# Mutating a helical minibinder against a phasin domain-containing protein

Target, a phasin domain-containing protein from unclassified Deltaproteobacteria: MELRDMYKQMLEVNKRIFDSSFSAMLIWQDQTESMVNTVMEQANWIPEDSKKAFGSWVKTYKQTLEDFHQAVGEGFKKVEEAYNEFSPEGMEQGESGRKSKSKGKSE

Starting minibinder, 94 residues: SDEEEEELKEKLKEAEEIILELQDIQEDLLLEYFDEKNEIIKSLKEQIGDSDPEKQELLDQIKENNEEQAEKIKKMFDKDKKKVKKIFKNILNQ

Predicted complex (target, then binder):
Amino acid sequence: MELRDMYKQMLEVNKRIFDSSFSAMLIWQDQTESMVNTVMEQANWIPEDSKKAFGSWVKTYKQTLEDFHQAVGEGFKKVEEAYNEFSPEGMEQGESGRKSKSKGKSE
Amino acid sequence: SDEEEEELKEKLKEAEEIILELQDIQEDLLLEYFDEKNEIIKSLKEQIGDSDPEKQELLDQIKENNEEQAEKIKKMFDKDKKKVKKIFKNILNQ
Repeated sequence: MELRDMYKQMLEVNKRIFDSSFSAMLIWQDQTESMVNTVMEQANWIPEDSKKAFGSWVKTYKQTLEDFHQAVGEGFKKVEEAYNEFSPEGMEQGESGRKSKSKGKSE
Repeated sequence: SDEEEEELKEKLKEAEEIILELQDIQEDLLLEYFDEKNEIIKSLKEQIGDSDPEKQELLDQIKENNEEQAEKIKKMFDKDKKKVKKIFKNILNQ
């Protein structure tokens, strides 16, 4: 019903679309990595150090992407929490503006 | 065998281009998300108005953190694209 609930659902849908798109990009990268490894196994002229550098890059890059993806999700969560607390609905939840009780919650 | 070597090199050049394009798309996806968050923050600041400067300051801090994270993403992708190009330059030994 409410516009605010529809806004929250839209944000959640956008996050799921983002997650799916990000996963699809990882699949494309995995396929490209497999092709490179197959070609390098056939290419005798490529030094072993170069093959090792590519493998190391793949592992590091994948971890970096996952770290950024998680950080983006955590940042989204912070904004969603602010929306819940600061929107007209969140402000109506009660006594978040009271000084005597907000000390333990304003961490 | 010379023709096979050139075919393999061509496949590696294509793979490099695909990897660099995937990096650009992944960077854009990650950065687009901050634009959405900034829209939410802007809406909340407009709803709160001048009546609560402490909440305005908290929202500004969240926005600043988002911007710092976006800058980290941009710097990392710039550094990583250079690394990919260097790796493939060594692989192709050109």

The site is a long, largely helical surface of the target, rich in aromatic residues such as F18, W45, W57, Y61, F68 and F86. The binder lays two helices along it. No experiment stands behind the structures or outcomes here; all are predictions.

Each round mutates the template, the best design so far, and is compared with it. Mutations always refer to the binder.

## Round 1: L12W/L44I/L58Y

Carrying L12W/L44I/L58Y, the binder is probably much weaker than the template. In the template, L12 on helix 1 packs against target V36 and V39, L44 against target Y83 and F86, and L58 on helix 2 against target F86. The variant cannot be placed reliably. Tryptophan may be too bulky beside the valines, but no mutation is isolated.

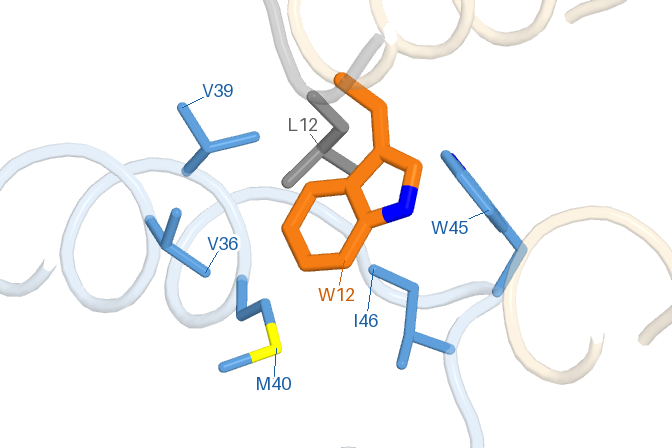
L12W overlaid on the earlier pose near target V36, V39 and W45, with the old side chain gray, the new one orange and target residues blue. Dashes in these pictures mark polar contacts in a single prediction; the description keeps to bonds found in a majority of the models.

## Round 2: L44H/I73D

It would seem that L44H/I73D leaves predicted affinity lower. H44 still meets target Y83 and F86, and D73 on helix 2 still meets target F68, but both put polar groups against aromatic rings. Binder L30, F34 and I41 also lose hydrophobic contacts, suggesting a looser fit along helix 1.

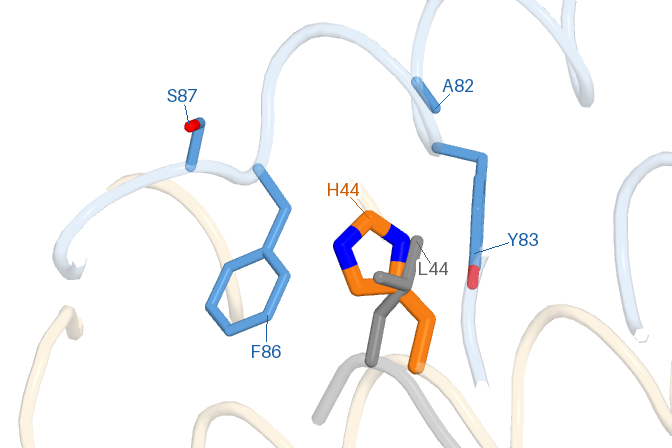
L44H beside target Y83 and F86.

## Round 3: I48F/L92Y

Bearing I48F/L92Y, the binder is expected to bind less strongly. F48 touches target F86 as isoleucine did, and position 92 has no lasting target contact in either form. Binder L29 gains target F22 while binder I41 loses target V79. These shifts do not clearly explain the decline.

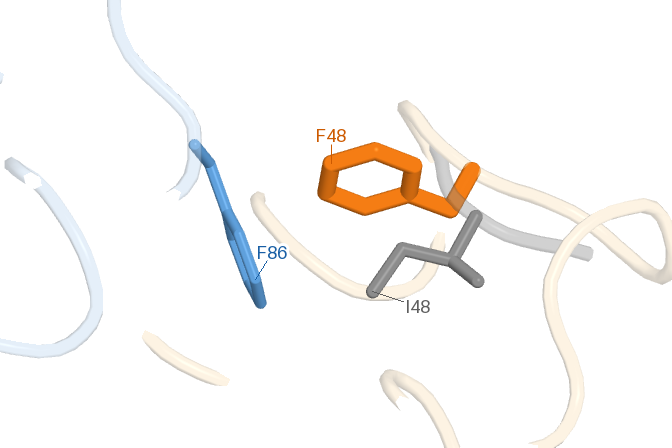
I48F beside target F86.

## Round 4: E5K/Q26A/D80K

E5K/Q26A/D80K on the target: probable improvement in predicted binding. Position 5 stays against target W45. A26, midway along helix 1, keeps target M25 but gives up glutamine's contact with target L65 and hydrogen bond to target Y61. On helix 2, K80 still packs on target W57 and Y61, hydrogen-bonds to W57 through the backbone, and adds a hydrogen bond to target T60.

Removing polar groups from this hydrophobic stretch may help, though credit cannot be divided. All three mutations enter the template.

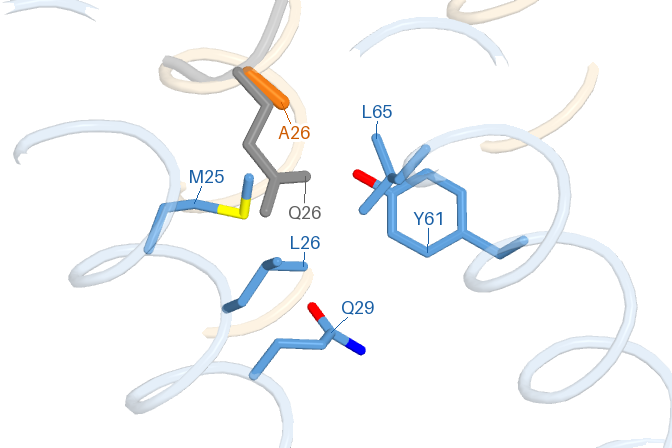
Q26A among target M25, Y61 and L65.

## Round 5: L8Q/K37I

Against the target, L8Q/K37I is predicted to perform better than the template. Q8 retains leucine's packing on target V39 and A43, loses target Q42, and hydrogen-bonds to target W45. K37 only grazed target V79, whereas I37 packs against it. A polar partner for the tryptophan and a nonpolar one for the valine could each contribute. Both are carried forward.

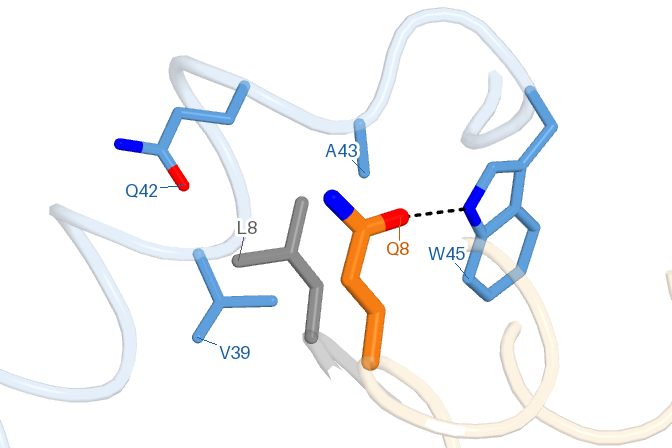
L8Q with target V39, Q42, A43 and W45.

## Round 6: L12Y/I37M

With L12Y/I37M, the binder is probably far weaker than the template. L12 sat against target V36, V39 and W45, and I37 against target V79; the variant yields no dependable pose. As in round 1, a large aromatic at 12 accompanies the loss, suggesting limited room, although neither replacement is tested alone.

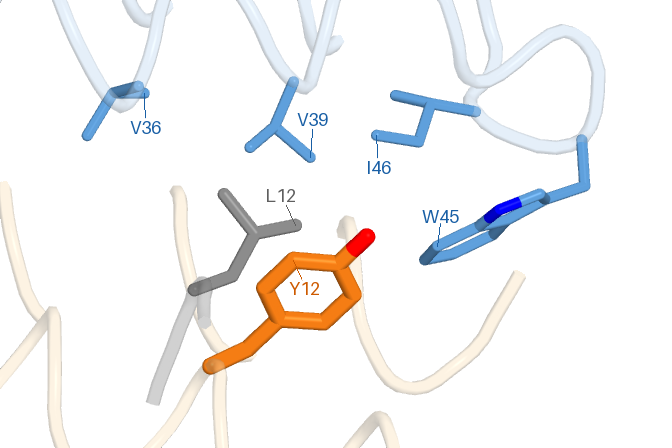
L12Y overlaid on the earlier pose near target V36, V39 and W45.

## Round 7: A26T/F88H

A26T/F88H appears to leave predicted affinity much lower. The template has A26 against target M25 and F88, late in helix 2, against target V36 and F54. No trustworthy complex emerges for the variant. Both mutations bring polarity into nonpolar contacts, and either could be responsible.

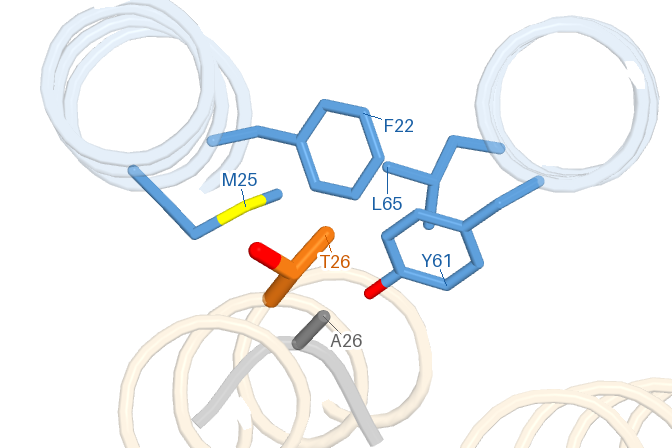
A26T overlaid on the earlier pose near target F22, M25, Y61 and L65.

## Round 8: K5E/F34I

Bearing K5E/F34I, the binder is expected to bind with about unchanged strength. E5 keeps target W45 and I34 keeps target V72, while binder Y33 and I37 pick up target F76. The charge at 5 seems unimportant, which points toward the other mutations as the source of the round 4 gain.

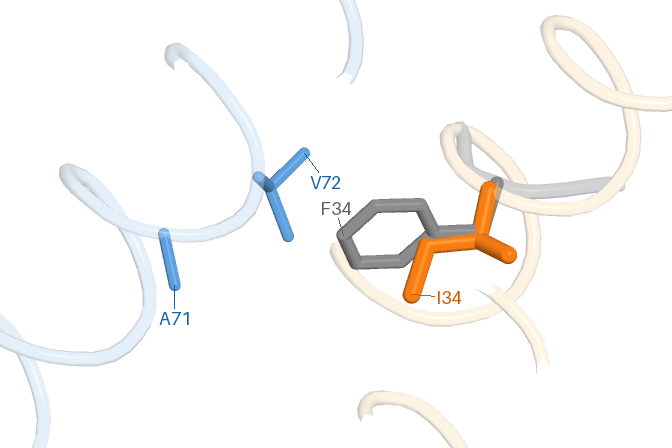
F34I beside target A71 and V72.

## Round 9: L22Q/L30Y/K80L

L22Q/L30Y/K80L on the target: probably a wash in predicted binding. Q22 keeps target W28 and Q29, adding hydrogen bonds to the W28 backbone and target T32. Y30 extends leucine's contacts with target F18, F22 and F68 to V72 and L65, hydrogen-bonding to the latter's backbone. L80 trades the bond to target T60 for packing on target T64. The new hydrogen bonds may only repay the cost of shedding water.

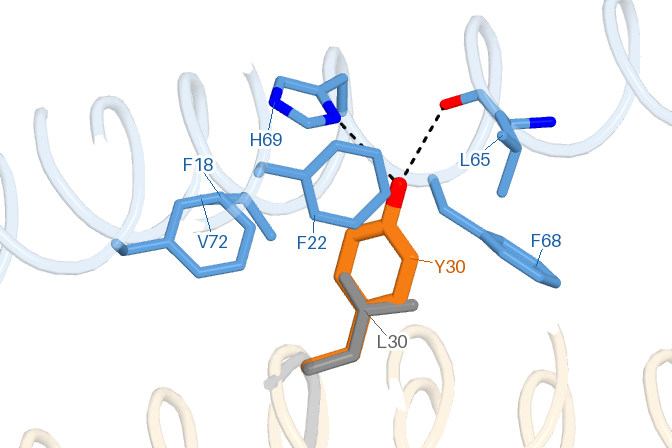
L30Y among target F18, F22, L65, F68 and V72.

## Round 10: L29N/S43M

Against the target, L29N/S43M is predicted to perform on par with the template. N29 keeps target F18 but loses target S21 and F22. The longer M43 reaches target M10 as well as serine's partner, target Y7. Packing lost in one part of helix 1 may be recovered in another.

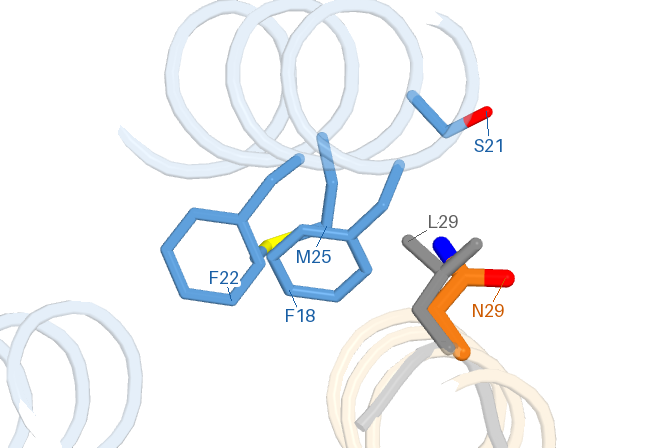
L29N near target F18, S21 and F22.

## Round 11: I48W/D50L/I87L

Carrying I48W/D50L/I87L, the binder is probably no different in strength from the template. W48 adds target Y83 to its contact with F86, and loop position 50 stays clear of the target. L87 keeps target A53 and F54 but loses W57. An aromatic can evidently fit at 48, so bulk alone is an unlikely explanation for round 3.

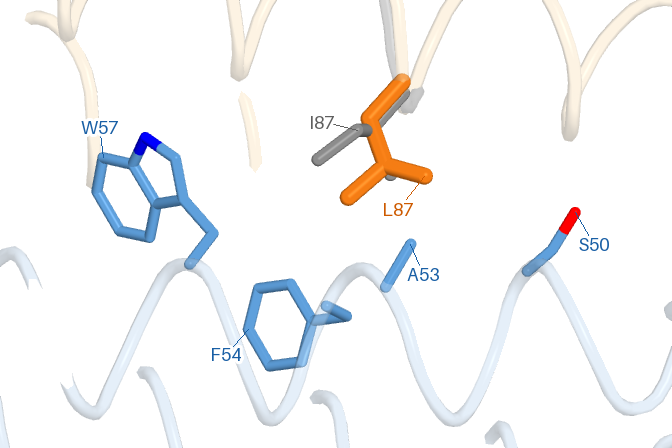
I87L near target A53, F54 and W57.

## Round 12: F34M/Q47D

It would seem that F34M/Q47D leaves predicted affinity where it was. Methionine replaces phenylalanine against target V72, again suggesting that no ring is needed there. D47 keeps glutamine's packing on target Y7 and adds a hydrogen bond to it, perhaps worth little where water can compete.

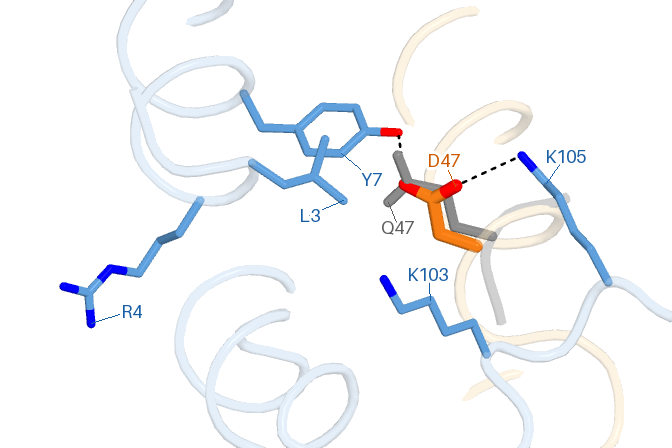
Q47D near target L3, R4 and Y7.

## Round 13: D52W/L58Y

With D52W/L58Y, the modelled binding strength is essentially unchanged. In the binder's loop, W52 reaches target R98, where aspartate had no stable partner. Y58 packs on target A82, which leucine only brushed. These peripheral contacts seem to add little, and L58Y now looks an unlikely cause of the round 1 loss.

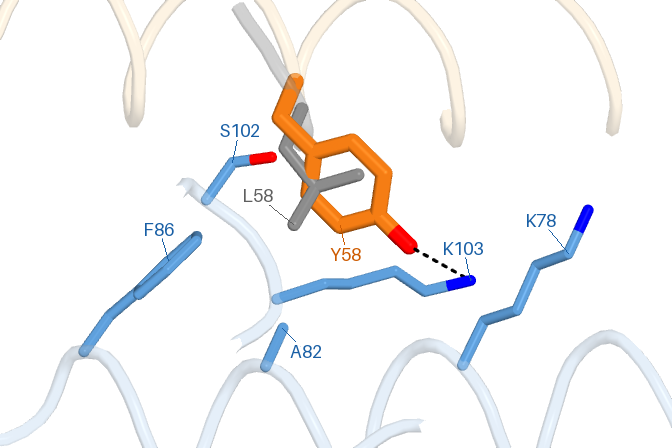
L58Y near target K78, A82 and F86.

## Round 14: K11R/I25P

K11R/I25P on the target: probable severe impairment of predicted binding. R11 meets target V39 just as lysine did. I25 touched target M25 only lightly, and P25 has no persistent contact. Binder L22 loses target Q29, and binder Y33 exchanges target K15 for F76. Proline is the likelier cause, since it lacks the backbone NH that a helix needs and could kink helix 1.

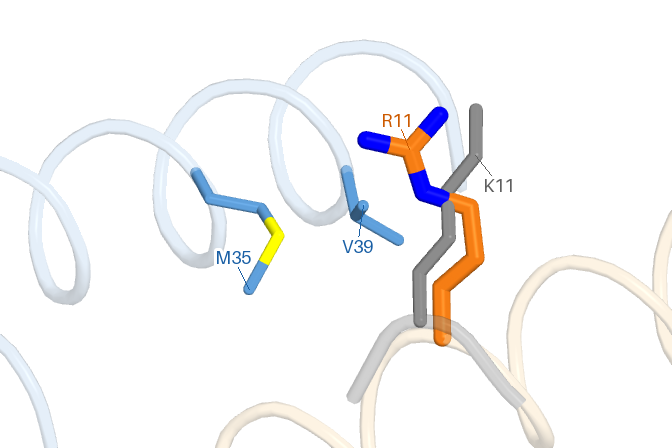
K11R beside target M35 and V39.

## Round 15: L30F/K55L/K80Q

Against the target, L30F/K55L/K80Q is expected to perform about as well as the template. F30 adds target H69 and V72 to leucine's aromatic partners. L55 keeps target F86 and swaps E85 for A82. Q80 hydrogen-bonds to target W57 and packs on Y61, but loses the bond to T60. Together with round 9, this suggests that 30 has room for a ring and that the T60 bond is dispensable.

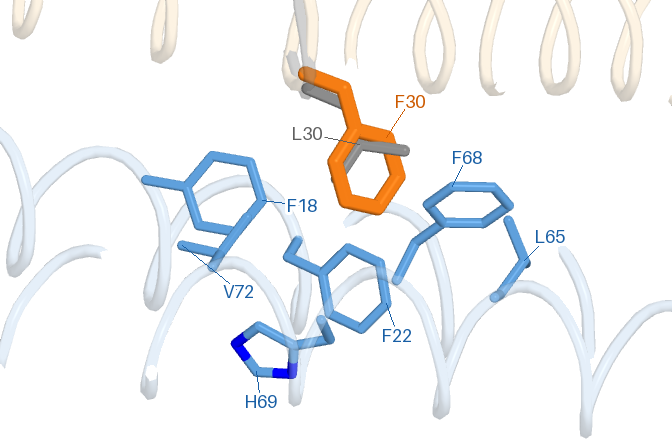
L30F among target F18, F22, F68, H69 and V72.

## Round 16: K5M/F34Y

Carrying K5M/F34Y, the binder is probably about as strong as the template. M5 stays against target W45 and Y34 against target V72. Both positions appear to need little more than some side-chain carbon to rest on their partners.

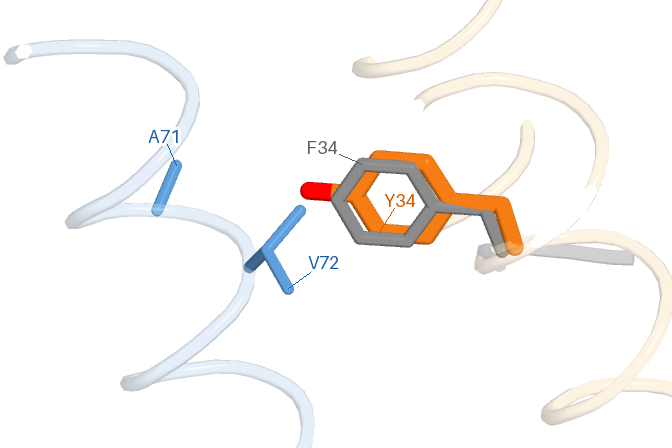
F34Y beside target A71 and V72.

## Round 17: K5M/I19R

K5M/I19R appears to leave predicted affinity far lower. M5 again keeps target W45. I19 packed on target T32, F54 and W57; R19 keeps T32 but leaves both aromatics for target E33, V36 and V58. Binder L12 loses target V36, and binder I18 loses target T32. Since K5M was tolerated in round 16, the likely cause is a long, charged side chain in a hydrophobic pocket.

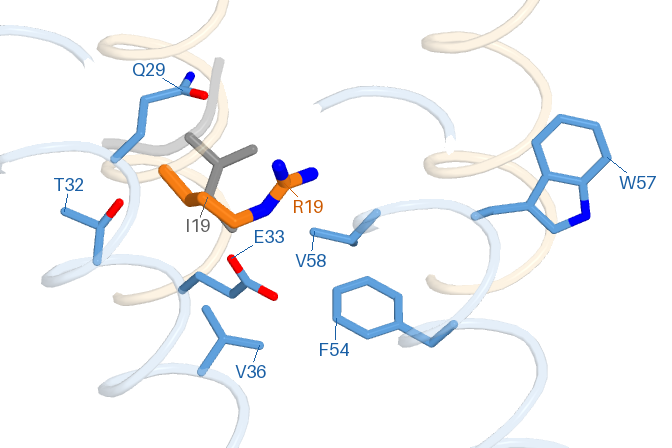
I19R among target T32, E33, V36, F54, W57 and V58.

## Round 18: E36L/I73D

Bearing E36L/I73D, the binder is expected to bind with much the same strength. E36 hardly reached target N14, whereas L36 packs on it and on target F76. D73 keeps isoleucine's partner, target F68, while binder L30 loses target F18 and F22. Either L36 offsets a cost of D73, or L44H was the main liability in round 2.

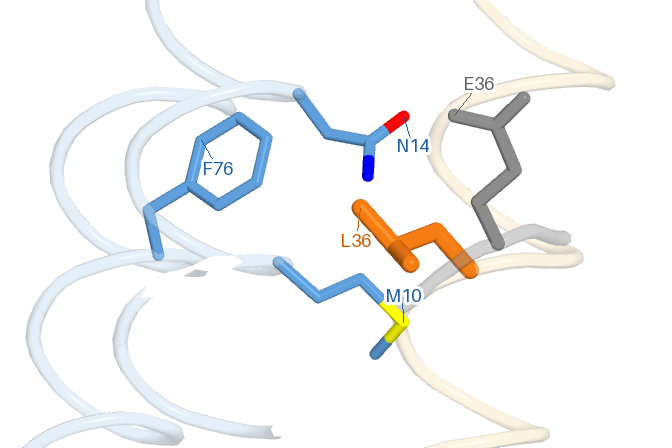
E36L near target M10, N14 and F76.

## Round 19: I19R/L22I

I19R/L22I on the target: probable impairment of predicted binding. I22 preserves leucine's contacts with target W28 and Q29. R19 again abandons target F54 and W57, lying against T32, E33 and V36, and binder L12 loses target V36 and W45. The decline is smaller than in round 17 for reasons the contacts leave unclear, but both rounds argue against arginine here.

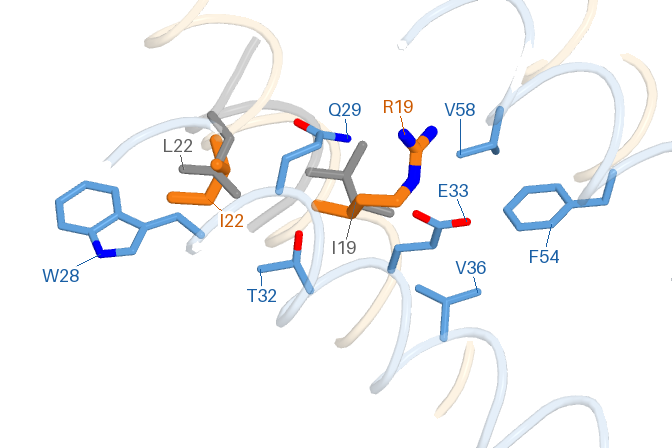
I19R/L22I among target W28, Q29, T32, E33, V36 and F54.

## The best design

The best design is the round 5 template, E5K/L8Q/Q26A/K37I/D80K relative to the start. It is predicted to bind better than the starting design, with a confidently modelled interface.

Final sequence: SDEEKEEQKEKLKEAEEIILELQDIAEDLLLEYFDEINEIIKSLKEQIGDSDPEKQELLDQIKENNEEQAEKIKKMFDKKKKKVKKIFKNILNQ

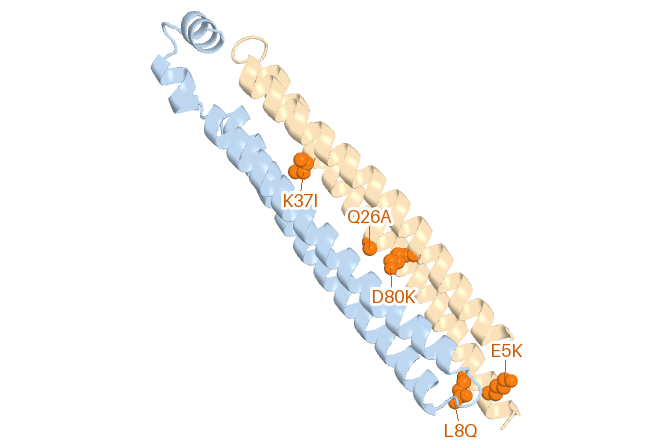
The final complex, with the target pale blue, the binder pale orange and side chains that differ from the start as orange spheres.

## What this target wants

The predictions favor unbroken helices presenting a long hydrophobic face. On binder helix 1, that means leucine at 12 against target V36, V39 and W45, isoleucine at 19 against target F54 and W57, and leucine or an aromatic at 30 against target F18, F22 and F68. Leucine at 44 meets target Y83. On helix 2, binder F77 packs on target Y61, L65 and F68, and binder F88 on target V36 and F54.

The predicted gains come with alanine at 26 plus lysine at 80, and with glutamine at 8 plus isoleucine at 37, though no mutation is tested singly. Position 80 also accepts leucine or glutamine, and 5 and 34 are permissive. Extra contacts around the binder's loop bring no evident benefit.

The predictions most clearly disfavor arginine at 19, large aromatics at 12 and proline within helix 1. Polar replacements at 26, 44 and 88 also warrant caution, although each appears only alongside another mutation.